# Editing a nanobody against a Chloracidobacterium aldolase

A lone phenylalanine, set in a helix near the N-terminus, stands out among the aliphatic, polar and charged residues of this binding site. The target is 2-dehydro-3-deoxyphosphogluconate aldolase from Chloracidobacterium, and the binder is a nanobody. Every structure here, and every verdict on whether binding rises, falls or holds, is computed rather than measured.

Target sequence: MSADDLLQRFFTRRLIASLRSASAEIAVQSARILIESGIRIIEVPHATPGAMRVIGDIRHQFGDDVAIGIGDAPTIEAVDRAIKANAQFATLAYDNARVVDFCRKRHLLAIPAGATPREVALLAERGASLVRVFPVAAFGGAVYLGHLRRALPNVHLLAAGGINLADVADYFRAGASVVAVGSGLFPSLADGRPDFAALADRARQLLATPIPPLA

Starting nanobody: EVQLVESGGGLVQPGGSLRLSCAASGFTIKFFSMSWVRQAPGKGLEWIGRIVPIGTTSYNPSLKSLVTISRDNSKNTLYLQMNSLRAEDTATYYCAKEGVTFIGDGGSISGMDYWGQGTTVTVSS

Co-folded model of the target and the binder:
């Protein structure tokens, strides 16, 4: 699947699950549950234990039915390892020009991040089709995203960082093109173990979010 | 399937104006950077300008005063307005889609992954 096809999938599916796991085994199980619940775009944070194995295992099992990428990719080396594990995209924590240029040379979709109007505008002016706003909750959440959209009315934004499941609809109403949810999907049992049944329920709740047509 | 179909070319007198269109299908034009490129007979490709997803345009400095790029997202169509045409503007004009992985200042032909077949503009008395 080309980077262009993948971008169009982002604009069709509108929702990303960002894995939160203490082990590769839990990450793979979590991803299977999310995919079986209907999630079609998964981000594996770089810091996930065994992240490249997780990416490779899910890519092997599901092929192009699901889009798998590395999240918060910090370096060219991390992206290169992710490409070798068959990752299809990379999200970045900021505008890391060296990582973006490496992704371009390897034909990998890169989604760089900005937090402020200037950072977002600079990426958009250089032709970024989708700009990650990260960490959006720390900057004021959906209200902040609405201010960004009013300042930059034609930019397509991926809202990410600290988003609660209950707030996802507000981000879309504020003008987000895509919303990523991490910890808000991953409940724990009282003893700290992952609650996989609750994960499946939260995935279905996320997928039921009313999403207005893309602007 | 991605398709780009240019139209609006033809014969025009020196000093005249012409508006080219590029109808896009198989993708949504507003999500991608789009460029116009031309090739005069026997010459190489010359980048004219681009429009990025947020709508900002940029141009080859040597052509900036003569051309304007616009789009109509509701019609999925890109436009090139050319004014004060000269004999040296005789060329085949191509619409091109830039790949989503290209994030840069423009002017690079290597960032373009799909091209139309072109429309020919002849500037002659």
């Amino acid at each position: 699947m080309s980077a262009d096809d993948l971008l169009q999938r982002f604009f069709t599916r509108r929702l990303i699950a960002s894995l939160r796991s203490a082990s590769a085994e839990i990450a793979v199980q979590s991803a299977r549950i999310l995919i079986e619940s209907g999630i079609r775009i998964i981000e594996v944070p770089h810091a996930t234990p065994g992240a490249m194995r997780v990416i490779g295992d899910i890519r092997h099992q599901f092929g192009d039915d699901v889009a798998i990428g590395i999240g918060d990719a910090p370096t060219i080396e991390a992206v290169d390892r992710a490409i070798k594990a068959n990752a299809q995209f990379a999200t970045l924590a900021y505008d890391n020009a060296r990582v973006v240029d490496f992704c371009r040379k390897r034909h990998l979709l890169a989604i760089p991040a900005g937090a402020t109007p200037r950072e977002v505008a600079l990426l958009a002016e250089r032709g970024a089709s989708l700009v990650r706003v990260f960490p959006v909750a720390a900057f004021g959440g959906a209200v902040y995203l609405g201010h960004l959209r009013r300042a930059l009315p034609n930019v397509h934004l991926l809202a990410a960082g600290g988003i609660n499941l209950a707030d996802v609809a507000d981000y879309f109403r504020a003008g987000a093109s895509v919303v990523a949810v991490g910890s808000g999907l991953f409940p724990s049992l009282a003893d700290g173990r992952p609650d996989f049944a609750a994960l499946a329920d939260r995935a279905r709740q996320l997928l039921a979010t009313p999403i207005p047509p893309l602007a | 399937e991605v398709q780009l179909v240019e139209s609006g070319g033809g014969l025009v007198q020196p000093g005249g104006s012409l508006r080219l269109s590029c109808a896009a299908s198989g993708f949504t034009i507003k999500f991608f950077s789009m460029s116009w490129v031309r090739q005069a007979p026997g010459k190489g490709l010359e980048w004219i300008g681009r429009i990025v997803p947020i709508g900002t345009t940029s141009y080859n400095p040597s052509l900036k005063s003569l051309v304007t790029i616009s789009r109509d997202n509701s019609k999925n169509t890109l436009y090139l307005q050319m004014n004060s045409l000269r004999a040296e503007d005789t060329a085949t004009y191509y619409c091109a889609k830039e790949g989503v992985t290209f994030i840069g200042d423009g002017g690079s032909i290597s960032g373009m992954d799909y091209w139309g077949q072109g429309t020919t503009v002849t500037v002659s008395s």

Numbering runs sequentially along each chain, not by an antibody scheme. At the start, the binder's F31 in CDR1 rests against that phenylalanine, target F11. CDR2 lies over target A124 to S129, while CDR3 reaches from target D4 to R104 and R126. Each mutant is made from and compared with the reference, the best design so far.

Mutant 1. Which way does affinity move with K to F at position 30 and P to N at position 53? Prediction: Downward. In CDR1, F30 gives up the lysine's hydrogen bond to the target A215 backbone and only grazes the surface. In CDR2, N53 trades packing against target G127 and S129 for a hydrogen bond to the A128 backbone. Either edit could be responsible, and neither is kept.

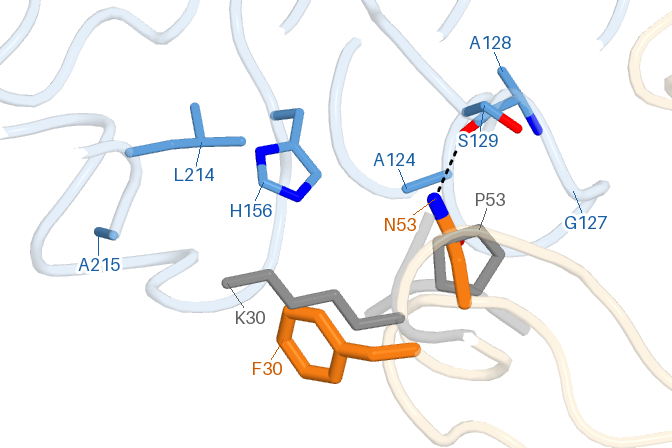
P to N at position 53 and K to F at position 30, old side chains gray and new ones orange, with target residues including A128 and A215 in blue. Only one of the repeated predictions is pictured each time, with dashes for its possible hydrogen bonds; the text counts only contacts that most of the models share.

Mutant 2. For F to M at position 31, what is the direction of any change in binding? Prediction: No appreciable change. Methionine loses contact with target H156 and L214 but keeps the packing against F11 and the backbone hydrogen bond to S129. A sizeable hydrophobic group against F11 may be enough. The reference retains phenylalanine.

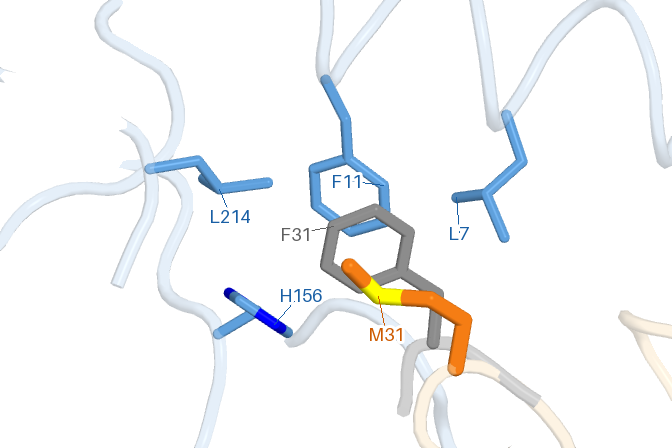
F to M at position 31, with target F11, H156 and L214.

Mutant 3. Should we expect F to K at position 32 and S to H at position 33 to boost binding? Prediction: No, expect a steep decline. In the reference, F32 lies against target D4 and L7, and S33 brushes target G127. The mutant cannot be placed reliably, so lost packing and crowding are only possible explanations. Both edits are dropped.

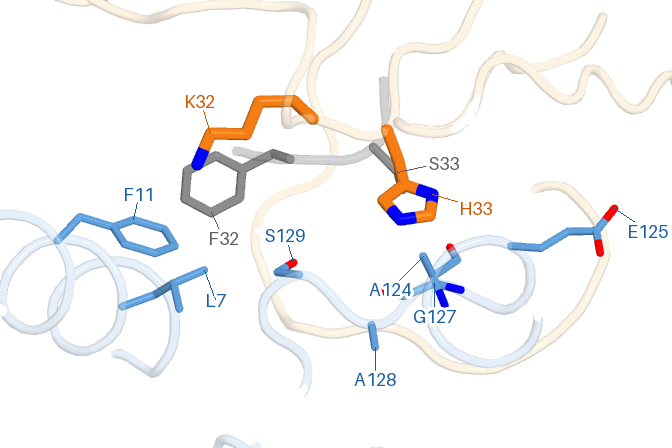
F to K at position 32 and S to H at position 33, with target L7, F11 and G127.

Mutant 4. What effect does R to S at position 50 have on affinity? Prediction: Affinity decreases. This CDR2 arginine only skims target E125 to G127, and serine makes no lasting contact. Yet the binder's I103 loses target P112 and A128, and its G104 loses a backbone hydrogen bond to target R126. The arginine may help position CDR3, and it stays.

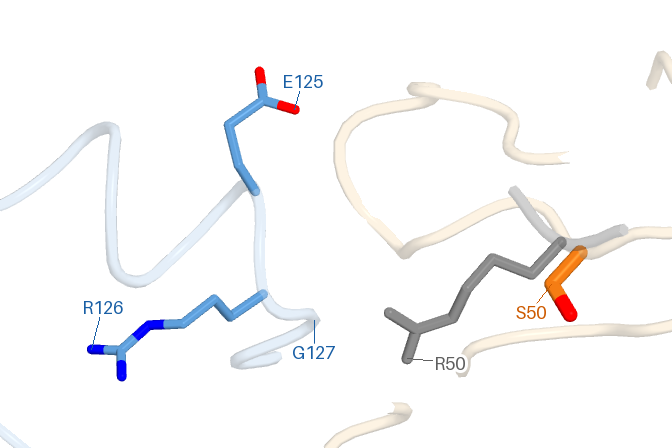
R to S at position 50, with target E125, R126 and G127.

Mutant 5. Where does affinity go with F to S at position 102? Prediction: Upward. Serine gives up the ring's packing against target R104. Its CDR3 neighbour T101, however, exchanges packing against target H107 and L108 for hydrogen bonds to the L108 and A110 backbones. The smaller residue plausibly lets the loop settle against the target's main chain. This mutant becomes the reference.

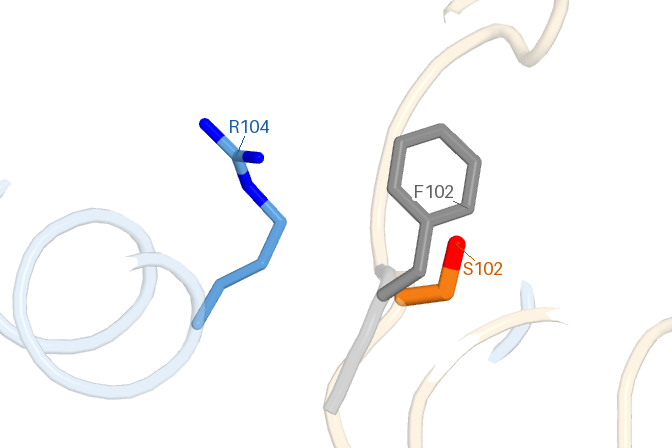
F to S at position 102, with target R104.

Mutant 6. With K to R at position 30 and S to D at position 108, which way does binding shift, if at all? Prediction: Upward; binding improves. R30 keeps the hydrogen bond to the target A215 backbone and adds one to H156, as arginine's several donors allow. In CDR3, D108 forms a salt bridge with target R104, where serine had no stable partner. Both edits carry forward, their separate contributions unknown.

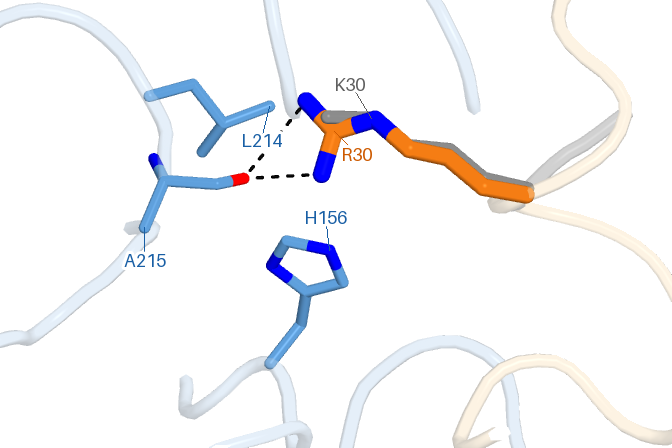
K to R at position 30, with target H156, L214 and A215.

Mutant 7. Should T to P at position 28, I to S at position 54 and V to P at position 100 strengthen binding? Prediction: Yes, a boost is likely. P28 packs against target Q8 in place of a backbone hydrogen bond. S54 keeps only target N154 from isoleucine's broader patch, and P100 covers target A3, L7 and L109 as valine did. Elsewhere, binder T101 meets target C103, and binder D105 forms a salt bridge with target R126. The prolines may stiffen their loops, but no edit can be credited alone. All three enter the reference.

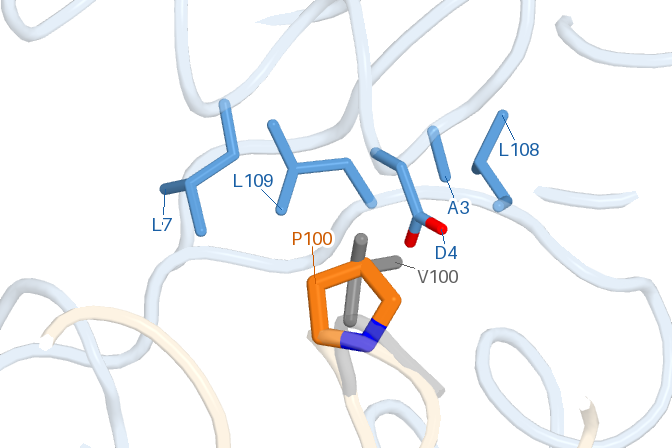
V to P at position 100, with target A3, L7 and L109.

Mutant 8. How do F to K at position 31 and S to H at position 33 affect affinity? Prediction: Affinity decreases sharply. No dependable bound structure emerges. Lysine would bring a charge to where F31 meets the hydrophobic target residues F11 and L214, and histidine would add bulk beside target G127. Either might be disruptive, and the reference stands.

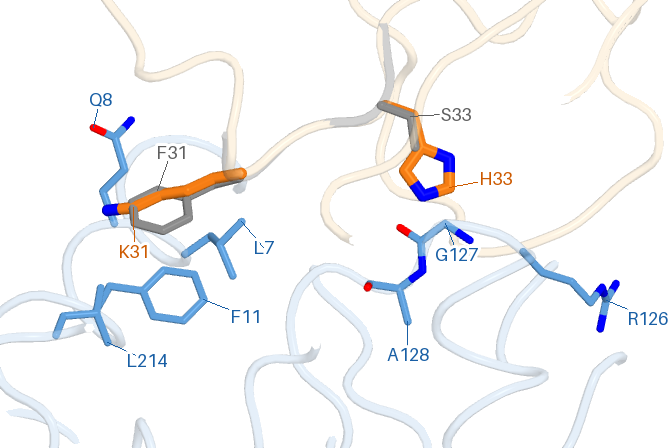
F to K at position 31 and S to H at position 33, laid onto the reference's pose, with target F11, G127 and L214.

Mutant 9. Which direction does affinity take with F to S at position 31 and R to S at position 50? Prediction: Far downward. The mutant's placement is uncertain. Serine is probably too small and polar to cover target F11, and the other edit, already unfavorable alone, removes an arginine that now hydrogen bonds to the target R126 backbone. Neither is kept.

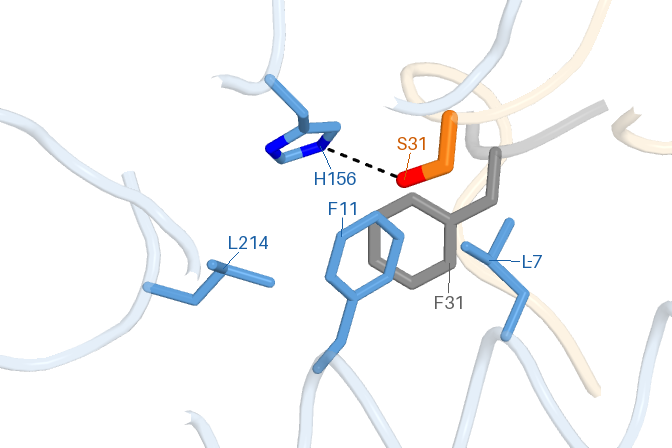
F to S at position 31, with target F11, H156 and L214.

Mutant 10. For P to W at position 100, does binding change, and in which direction? Prediction: Downward; binding deteriorates greatly. Tryptophan loses target L7 while reaching R104, L108 and A110. Next door, binder T101 loses its packing against target C103 and its hydrogen bond to the L108 backbone. Where valine and proline both fit, the large ring seems to gain surface by displacing its neighbour. Proline stays.

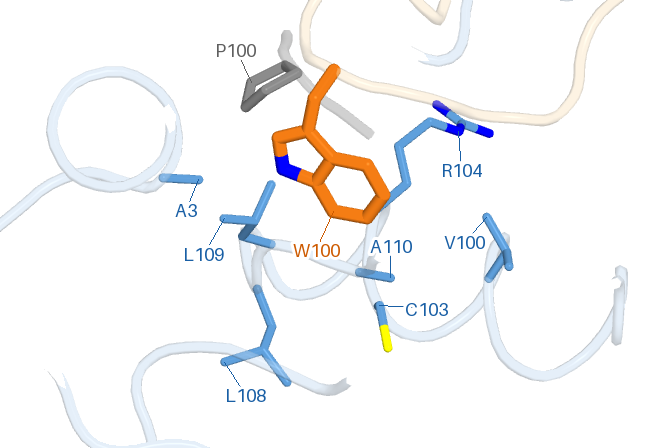
P to W at position 100, with target A3, R104, L108 and L109.

Mutant 11. Would you expect a boost from I to L at position 103 and G to Y at position 104? Prediction: No, expect a decline. Leucine still meets target V100, P112, R126 and A128, adding G127, and tyrosine preserves the backbone hydrogen bond with R126. Binder D108 loses its salt bridge to target R104, but contacts at the edited positions do not explain the result. The reference is unchanged.

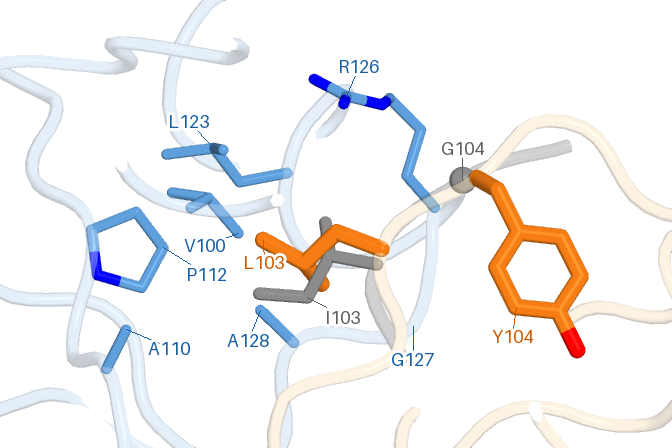
I to L at position 103 and G to Y at position 104, with target V100, P112, R126 and A128.

Mutant 12. What happens to affinity with F to V at position 31, F to P at position 32 and I to G at position 103? Prediction: It falls steeply. The original side chains cover target F11, L7 and P112, respectively. No trustworthy pose is found for the mutant, but shrinking all three probably strips hydrophobic packing from both CDR1 and CDR3. The edits are discarded.

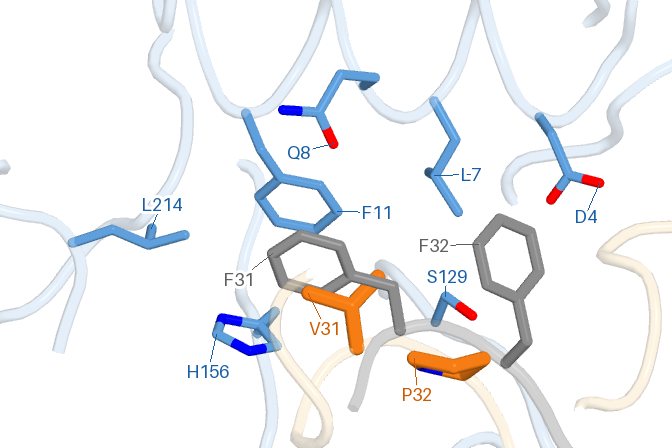
F to V at position 31 and F to P at position 32, with target D4, L7 and F11.

Mutant 13. Which way does affinity move with F to W at position 32 and S to M at position 102? Prediction: Sharply downward. W32 keeps the packing against target D4 and L7, reaches Q8 and hydrogen bonds to D4. M102 leans on target R104, which serine hardly reached, while binder D105 loses its salt bridge to target R126. Added bulk may shift the loops, though the contacts poorly explain so large a drop. Neither edit survives.

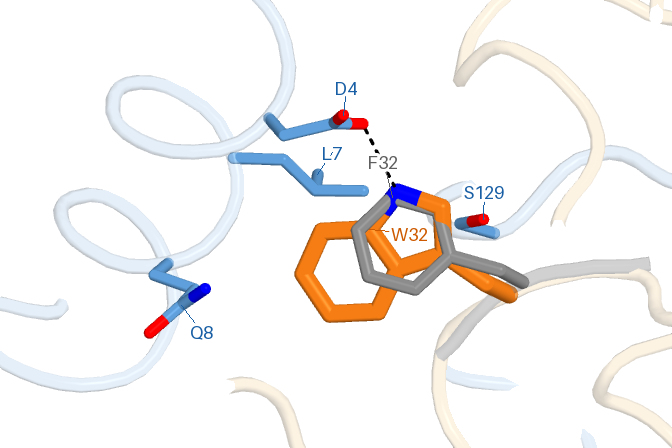
F to W at position 32, with target D4, L7 and Q8.

Mutant 14. Given F to Y at position 32, S to T at position 33 and S to V at position 54, in which direction does binding change? Prediction: In neither; it stays about level. Y32 retains phenylalanine's packing and adds a hydrogen bond to target Q8. T33, like serine, grazes target G127, and V54 adds target A124 and V155 to N154. The extra contacts bring no net predicted gain, so the reference stands.

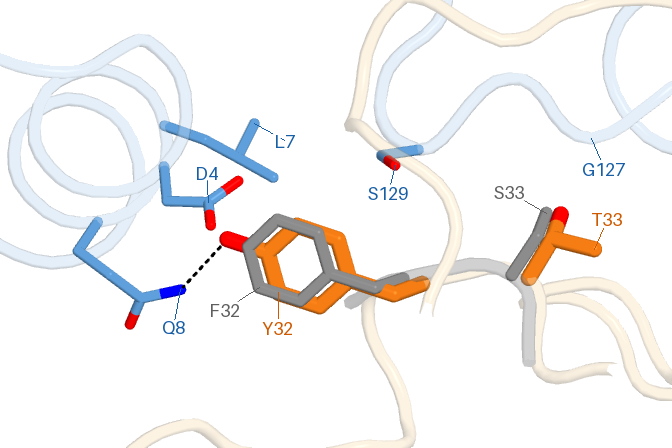
F to Y at position 32 and S to T at position 33, with target L7, Q8 and G127.

Mutant 15. Should we expect F to V at position 31, P to F at position 53 and K to Y at position 97 to improve binding? Prediction: No, expect a large decline. The edits remove the ring against target F11, add bulk beside target G127 and S129, and take away the charge paired with target D4. With no credible model of the complex, the cause remains open. None carries forward.

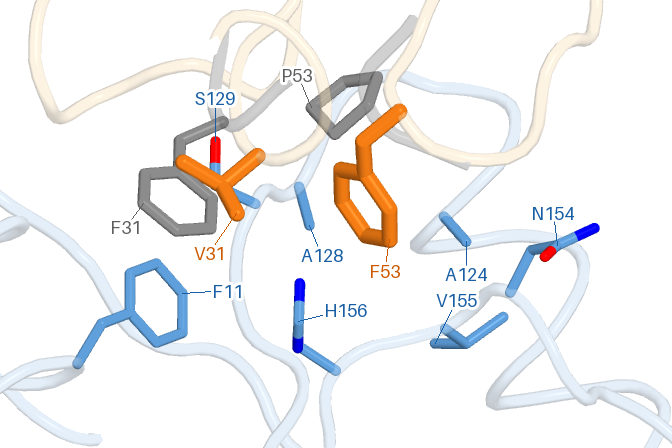
P to F at position 53 and F to V at position 31, with target F11, S129 and H156.

Mutant 16. How would you rate the effect of S to T at position 33 and D to T at position 108? Prediction: No discernible effect on affinity. T33 keeps the light contact with target G127, while T108 loses the salt bridge to target R104. That bridge therefore looks dispensable, unless the other edit compensates. The reference keeps S33 and D108.

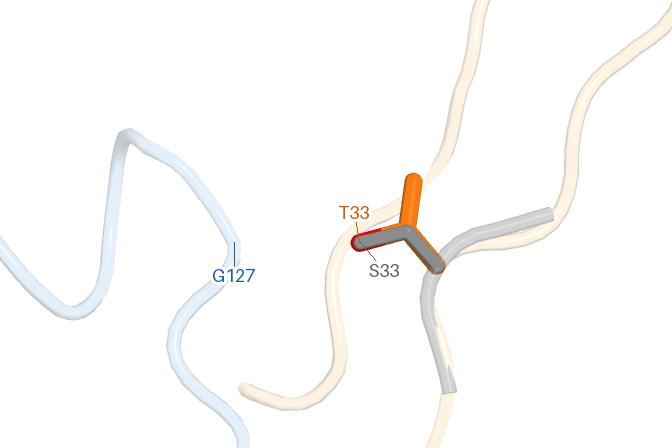
S to T at position 33, with target G127.

Mutant 17. Where does affinity move with R to E at position 30, S to F at position 102 and D to T at position 108? Prediction: Downward. Glutamate, lacking arginine's donors, loses the hydrogen bonds to target H156 and A215. F102 again rests against target R104, and T108 gives up its salt bridge there. Mutants 5 and 16 suggest that the cost lies at position 102, and perhaps 30, more than at 108. All three edits are dropped.

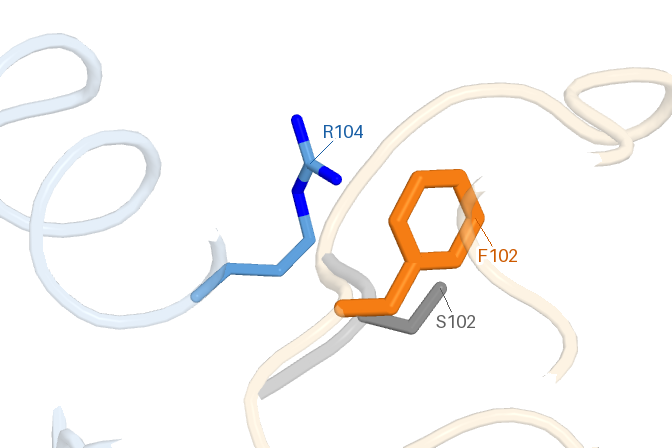
S to F at position 102, with target R104.

Mutant 18. For G to A at position 104 and S to E at position 110, what is the direction of any change? Prediction: Downward; binding deteriorates. A104 keeps the backbone hydrogen bond with target R126, and E110, like serine, only skims target R104. The contacts offer no explanation, though this mutant and mutant 11 would both fit a loop that needs glycine's backbone freedom. Neither edit is kept.

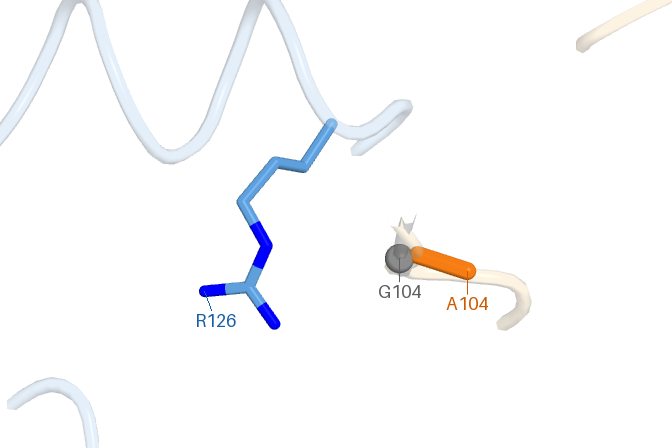
G to A at position 104, with target R126.

The best design overall is mutant 7, predicted to bind far better than the starting nanobody. It carries T to P at position 28, K to R at position 30, I to S at position 54, V to P at position 100, F to S at position 102 and S to D at position 108.

Final sequence: EVQLVESGGGLVQPGGSLRLSCAASGFPIRFFSMSWVRQAPGKGLEWIGRIVPSGTTSYNPSLKSLVTISRDNSKNTLYLQMNSLRAEDTATYYCAKEGPTSIGDGGDISGMDYWGQGTTVTVSS

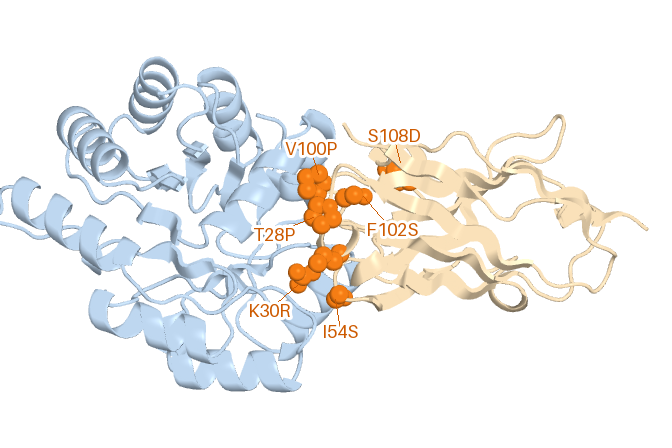
The whole final complex, with the target pale blue, the binder pale orange and the side chains that differ from the start as orange spheres.

What, then, does this target want from a binder? In CDR1, the predictions favor phenylalanine or methionine at position 31 against target F11, phenylalanine or perhaps tyrosine at 32 against target L7, and a donor such as arginine at 30 for target H156 and A215. In CDR2, they favor keeping R50 and probably P53, while position 54 appears tolerant.

In CDR3, they favor a compact hydrophobic residue at 100 and a small one at 102, leaving T101 free to hydrogen bond to the target's backbone. The preferred design also holds I103 against target P112, G104 and D105 against target R126, and K97 against target D4.

The predictions argue against bulk at 100 or 102 and against losing R50. Less certainly, since these edits come in combinations, they disfavor small or charged residues at 31, lysine, proline or tryptophan at 32, histidine at 33, and replacing G104. Extra contacts alone do not ensure better predicted binding, especially when a neighbour loses its own.